# Redesigning a minibinder against a YgjP-like protein from Gleimia

The target was a YgjP-like metallopeptidase domain-containing protein from Gleimia.

Target sequence: MVDFTLYPSPPVFLRTPVFLRAQPAWWVAGSLVTVADLSTYANQPILFRGRNFKLTADTLYLRDVETLSEEAMQRALGQILKARINAMLPMLNDRFEAEPARISIKRMKTRWGSCRPDRRTLSINLHLVHLADELLEYVLVHEYAHFFARGHGRDFYQLMDQHCPDWKQRRKLLNAAVKG

Starting binder: DLEEYFEQLELFLRRNKHQLEILEEVMDNPDMSEEEKEQFLKQFKIFMLRFEELAELFAKELEEELKKQ

Predicted starting complex, target first:
């Protein structure tokens, strides 16, 4: 049994750059970051890194920015989201005493995530990369809860209350972010 | 400890300074339509409301760290 929550599509401005005079800016993790070439990285503290990116508080460093394709950007956004999810997994796995066998990142049109509890598989919408950690955590907790509660009955909401006590406010913020 | 607290506070302040600089660039950008600026402002407001929550959390954490000292 999987639980699918219907969401409107994310607004276009979240998933497209803000074009500035010097460099484009992107909504990443709930704030705007400027894109720069990875070769210009210096000593700023790194929040997340991968083979082809470094994300700091204000800058997303990417390889070959001047020739960056849309496909390469989408790939980098996926790597960033995966890194952020992986950073949350130890806490989630410990609190739920369960872990997913697989997490897939997908572009989803009608939902933020889904769960196949019988296979312990989570699917997470790529567009969550643009949103703050509190909203990403809410979606992850929602999908983890389906390992133990198939619908949205009392047992599901008890798990939400336990693991994400402000989940109602986070849901409201997530819906507001989508409507723009 | 206080050193870790101030490191995290500096990251928070740097992120927010950057957001304000971007806001100024957007509002001063002649190539953006008024509709685009209004849409940006709506989403920027949502971000700024979260800023207030985080700032209060940093204030509470400072009080707790000072009680340990």
């Amino acid at each position: 049994m999987v639980d699918f929550t219907l969401y409107p599509s994310p607004p276009v401005f979240l998933r497209t750059p803000v074009f500035l005079r010097a460099q484009p800016a992107w909504w990443v993790a709930g704030s705007l970051v400027t894109v720069a070439d990875l070769s210009t990285y210096a000593n700023q503290p790194i929040l997340f890194r991968g083979r082809n990116f470094k994300l700091t508080a204000d800058t997303l460093y990417l390889r070959d920015v001047e020739t960056l394709s849309e496909e390469a950007m989408q790939r980098a956004l996926g790597q960033i989201l995966k890194a952020r999810i992986n950073a949350m997994l130890p806490m989630l796995n410990d609190r739920f005493e369960a872990e997913p066998a697989r997490i897939s990142i997908k572009r989803m049109k009608t939902r933020w995530g889904s769960c196949r509890p019988d296979r312990r598989t989570l699917s997470i919408n790529l567009h969550l990369v643009h949103l703050a950690d509190e909203l990403l955590e809410y979606v992850l907790v929602h999908e983890y809860a389906h390992f133990f509660a198939r619908g949205h009955g009392r047992d599901f909401y008890q798990l939400m209350d336990q693991h994400c006590p402000d989940w109602k406010q986070r849901r409201k913020l997530l819906n507001a972010a989508v409507k723009g | 400890d206080l050193e870790e607290y101030f490191e995290q506070l500096e990251l928070f302040l740097r992120r927010n300074k950057h957001q304000l600089e971007i806001l100024e660039e957007v509002m001063d950008n002649p190539d953006m339509s008024e509709e685009e600026k209004e849409q940006f402002l709506k989403q920027f407001k949502i971000f700024m409301l979260r800023f207030e929550e985080l700032a209060e959390l940093f204030a509470k954490e400072l009080e707790e760290e000072l009680k340990k000292q």

All structures and binding outcomes here were computed, not measured.

## 1. H18N/L54K

H18N/L54K was predicted to strengthen binding and became the best design so far. In the binder's first helix, H18 had hydrogen-bonded to target T34 and the D58 backbone. N18 still touched D58 but bonded to the backbone of strand residue L32 instead. In the second helix, K54 grazed target E134, where leucine had made no lasting contact. Either replacement could have been responsible.

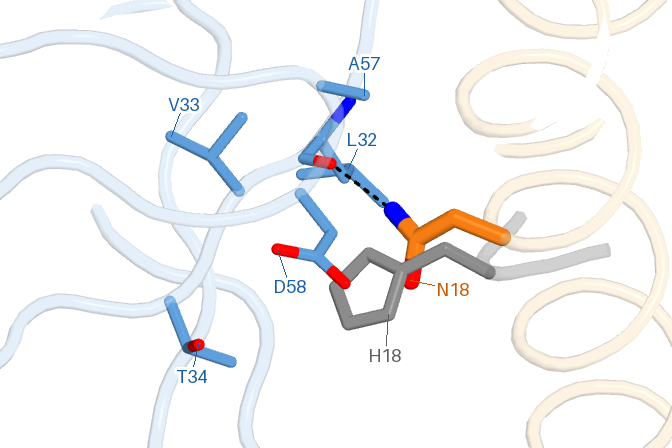
H18N beside target L32, T34 and D58, with the old side chain gray, the new one orange and target residues blue. Only one of the repeated predictions is pictured each time, with dashes for its possible hydrogen bonds; the text goes by what most predictions agree on, which may be fewer bonds.

## 2. I22N

With I22N the modelled interface improved, and the replacement was kept. This first-helix isoleucine had rested against target L20 and L32. Asparagine still touched L20 and hydrogen-bonded to the L32 backbone, suggesting that the strand offered a polar partner that a hydrocarbon side chain could not use.

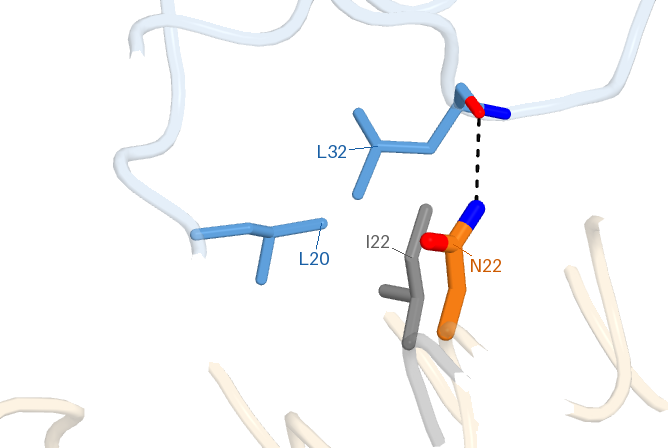
I22N with target L20 and L32.

## 3. E21K/L49A/K54A/E61L

E21K/L49A/K54A/E61L was expected to hurt greatly and was dropped. Binder K21 brought a positive charge against target R21, and A49 lost leucine's light touch on target L173. Positions 54 and 61 had no lasting contact before or after. These modest changes did not clearly explain so large a loss.

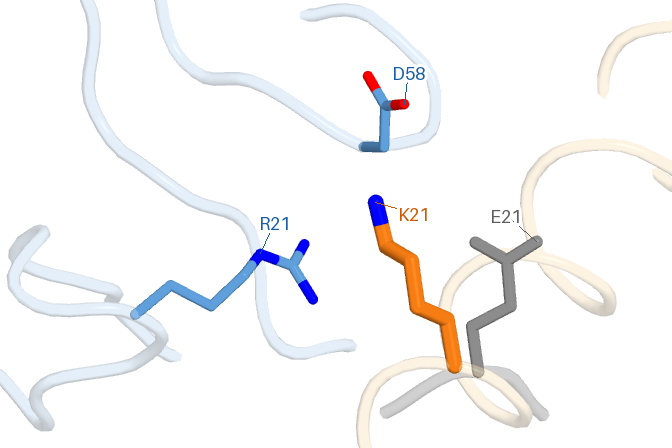
E21K with target R21 and D58.

## 4. R50T

R50T was predicted to strengthen binding and was carried forward. In the second helix, arginine had formed a salt bridge with target E134 but also lay near the positive R170. Threonine kept contact with E134, and the binder's E21 backbone gained a hydrogen bond to target R21. Relief from repulsion or crowding may have outweighed the lost salt bridge.

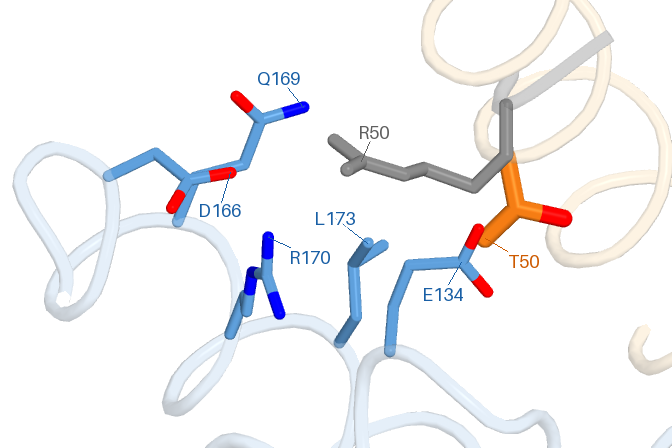
R50T with target E134, R170 and L173.

## 5. L11F/N22L/Q39F/E53I

The modelled interface deteriorated with L11F/N22L/Q39F/E53I, which was set aside. Binder F39 spread over target P11, F13, L14 and W27, and I53 lay against E134, Q169 and R170. However, F11 lost target L47, L22 could not make asparagine's hydrogen bonds, and binder N18 lost its bond to L32. The added hydrophobic contact apparently did not compensate, though no single replacement could be blamed.

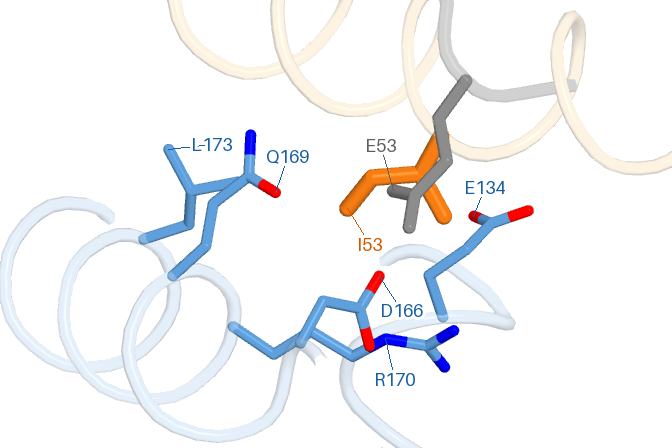
E53I with target E134, D166, Q169 and R170.

## 6. Q43M

Q43M left predicted binding about the same and was not adopted. In the second helix, glutamine had touched target F13, L14 and W27 and hydrogen-bonded to the A177 backbone. Methionine gave up that bond and L14 but nestled against F13, W27 and A177, so a flexible nonpolar side chain seemed an adequate substitute.

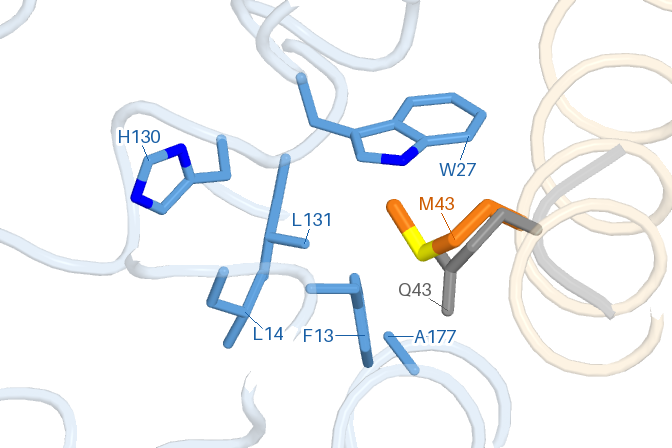
Q43M with target F13, L14, W27 and A177.

## 7. E10A/N22H/E53I/K54A

E10A/N22H/E53I/K54A was predicted to weaken binding severely and was discarded. The variant could not be placed reliably on the target, so its contacts were unknown. It replaced the hydrogen-bonding N22, along with binder residues that had met target P45 (E10), R170 (E53) and E134 (K54), but the cause remained unresolved.

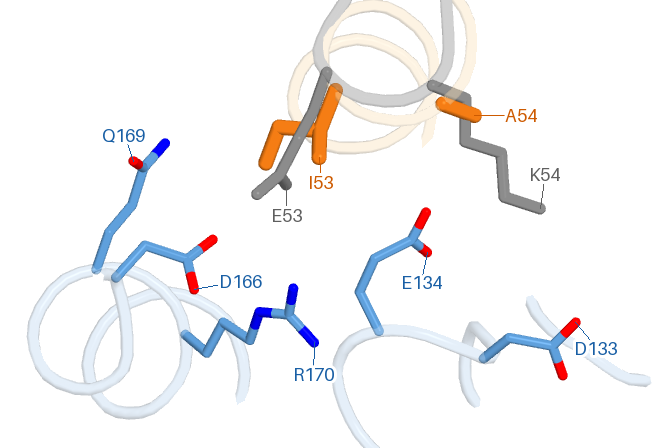
E53I and K54A, laid onto the earlier design's pose, near target E134, D166 and R170.

## 8. N22L

On its own, N22L was expected to hurt badly, and asparagine stayed. Leucine touched target L32 but lost the hydrogen bonds to its backbone and to R21. Binder N18 and Q19 also lost their bonds to L32, and new polar contacts elsewhere did not make up for it. N22 therefore appeared to hold a network along the target's strand.

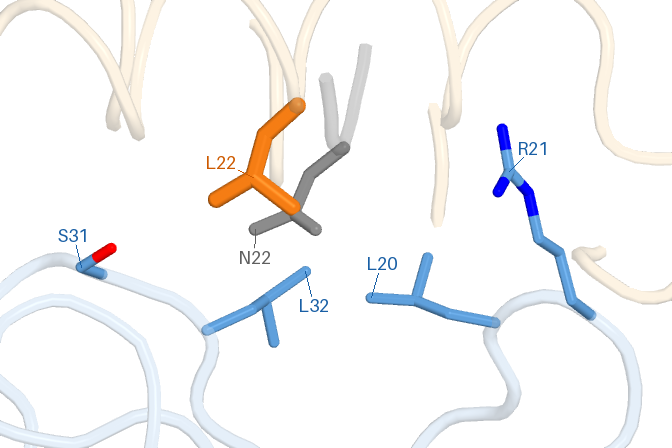
N22L with target L20, R21 and L32.

## 9. F12E/Q39E/A59E/Q69L

F12E/Q39E/A59E/Q69L improved the modelled interface and became the best design so far. Binder E39 stayed against target F13 but lacked glutamine's hydrogen bond to the G180 backbone. The other replaced positions had no persistent contact with the target before or after. The contacts did not explain the gain.

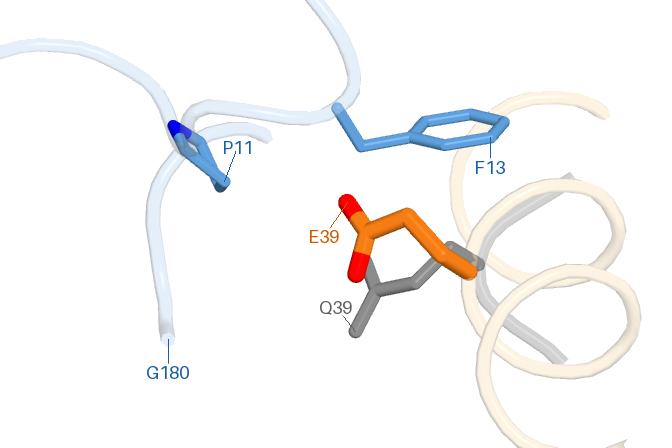
Q39E with target P11, F13 and G180.

## 10. E53I

Tried alone, E53I was predicted to strengthen binding and was retained. This second-helix glutamate had sat near the like charge of target D166. Isoleucine removed that pairing and settled against E134, Q169 and R170, while binder T50 gained contact with target L135. The nonpolar stems of those polar target side chains probably made a good surface for isoleucine.

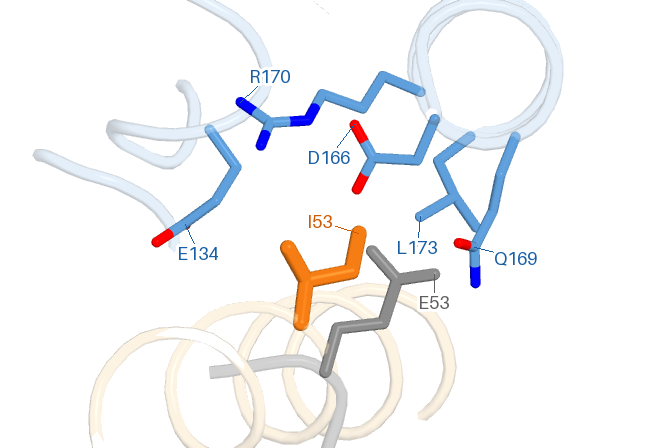
E53I with target E134, D166, Q169 and R170.

## 11. M32F

M32F made little difference to the modelled interface and was not kept. In the loop between the binder's helices, methionine had skimmed target V18, whereas phenylalanine leaned on L20. Exchanging one peripheral hydrophobic contact for another seemed to offer no advantage.

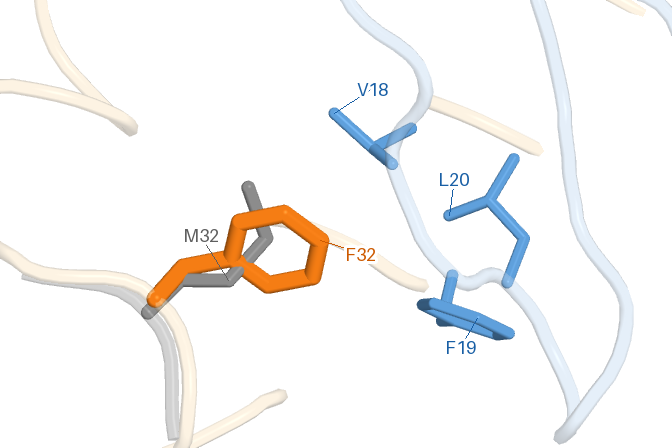
M32F with target V18, F19 and L20.

## 12. R14K

Predicted binding was essentially unchanged by R14K, so arginine remained. It had lain against target loop residue P45, while lysine only brushed P45 and A57. This first-helix position apparently did not depend on arginine's particular shape, at least with the charge preserved.

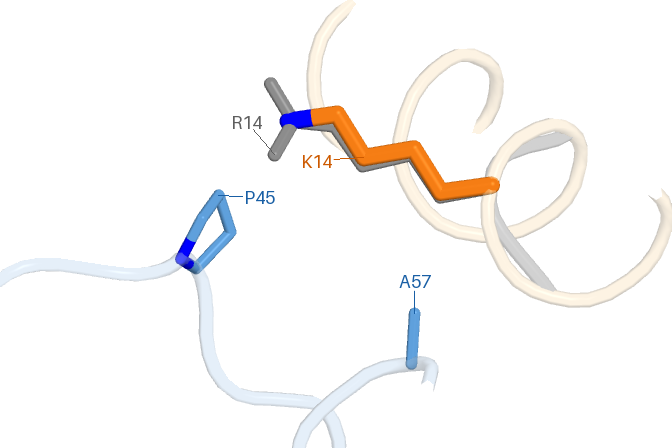
R14K with target P45 and A57.

## 13. E21K/E25T/E36Q/L57R

E21K/E25T/E36Q/L57R was expected to help and became the best design so far. Binder T25 hydrogen-bonded to target R21, where glutamate had simply rested against L20 and R21. Binder R57 reached a salt bridge with target E137, despite approaching the positive R95 and R170. K21 and Q36 made only glancing contacts with target R21 and F13, respectively. The new polar pairings were plausible contributors, but neither was isolated. E21K, also present in variant 3, was evidently tolerable in this combination.

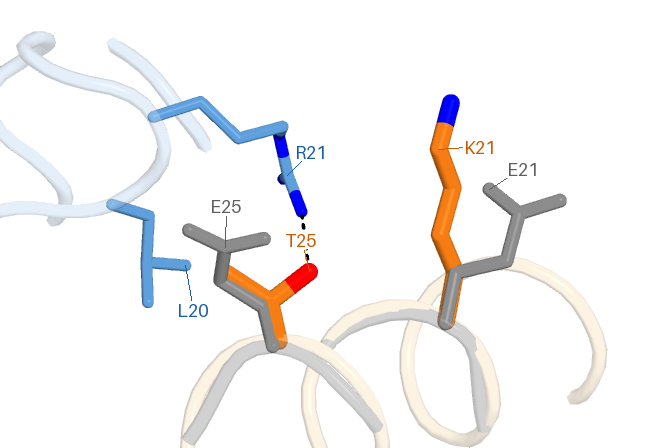
E25T and E21K with target L20 and R21.

## 14. N22L/E39V

N22L/E39V was predicted to weaken binding and was rejected. Binder V39 touched target F13 as glutamate had. L22 again traded a hydrogen bond to the target's L32 backbone for nonpolar contact, and binder N18 again lost its own bond there. Given variant 8, N22L was the likelier cause.

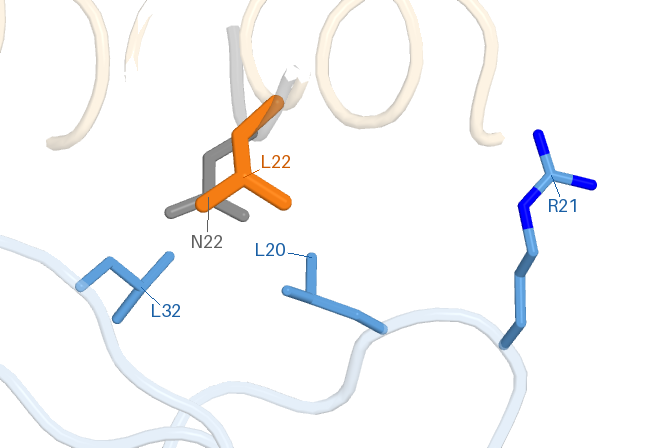
N22L with target L20, R21 and L32.

## 15. R15E

With R15E the modelled interface deteriorated sharply, and arginine was retained. From the first helix, it had hydrogen-bonded to the target's A29 backbone and lain across L47 and A57. Glutamate only skimmed S31, L47 and A57, and binder T25 lost its bond to target R21. Being shorter and unable to donate a hydrogen bond, glutamate probably could fill neither of arginine's roles.

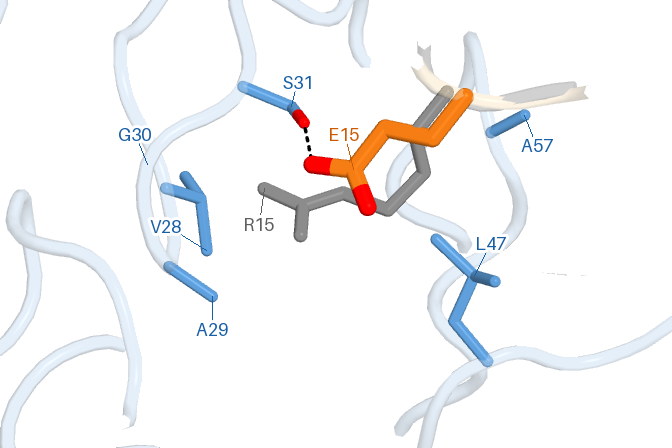
R15E with target A29, S31, L47 and A57.

## 16. N29K/E39R

N29K/E39R was expected neither to help nor to hurt appreciably and was not carried forward. In the binder's loop, K29 met target L20, where asparagine had grazed F19. Binder R39 kept the contact with target F13 despite the reversed charge, suggesting that charge mattered little there, although the replacements could have offset each other.

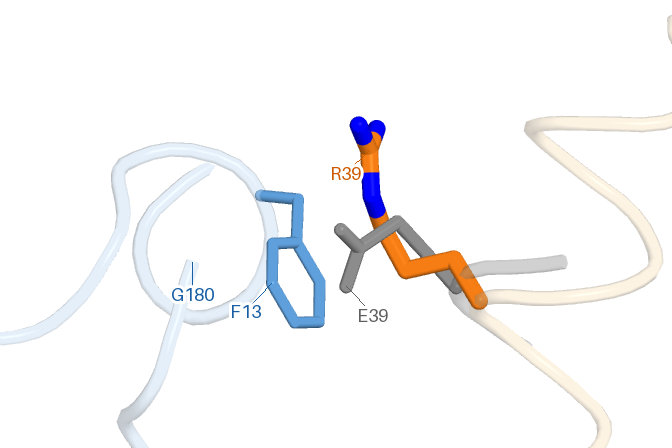
E39R with target F13 and G180.

## 17. I53Q

I53Q was predicted to weaken binding, so isoleucine stayed. Glutamine hydrogen-bonded to target D166 and Q169 but gave up isoleucine's close fit against E134, Q169 and R170, and binder T50 lost target L135. Together with variant 10, this suggested that nonpolar contact was worth more here than exposed hydrogen bonds.

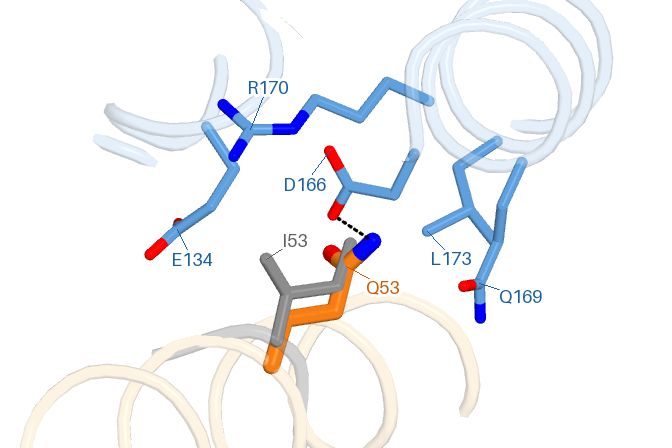
I53Q with target E134, D166, Q169 and R170.

## The final design

The best design overall was variant 13, which accumulated the replacements from variants 1, 2, 4, 9 and 10 as well as its own. Its modelled interface was confidently placed and far better than that of the starting binder.

Final binder: DLEEYFEQLELELRRNKNQLKNLETVMDNPDMSEEQKEEFLKQFKIFMLTFEIKAERFEKELEEELKKL

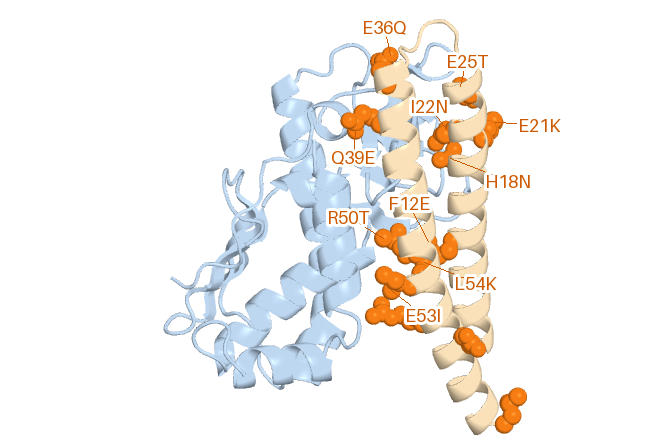
The final complex, with the target pale blue, the binder pale orange and side chains that differ from the start as orange spheres.

## What the predictions favored for this target

On the binder's first helix, the predictions favored side chains that could hydrogen-bond to the target's backbone. N18, Q19 and N22 all bonded to target L32, with the clearest evidence for asparagine at 22. R15 combined a bond to target A29 with a long reach across L47 and A57, while L11 covered P45, I46 and L47.

On the second helix, they favored a small, neutral threonine at 50, beside target A132 and L135, and a hydrophobic isoleucine at 53, against E134, Q169 and R170. Binder F40 and Q43 covered the target patch of F13, L14, W27 and L32, with methionine also tolerated at 43. The salt bridges from binder K54 to target E134 and from R57 to E137, like the bond from T25 to R21, were supported only in combination with other replacements.

The choices to avoid were leucine or isoleucine at binder position 22, glutamate at 15, arginine at 50, and glutamate or glutamine at 53. Conservative changes at 14 and 32 brought no predicted gain.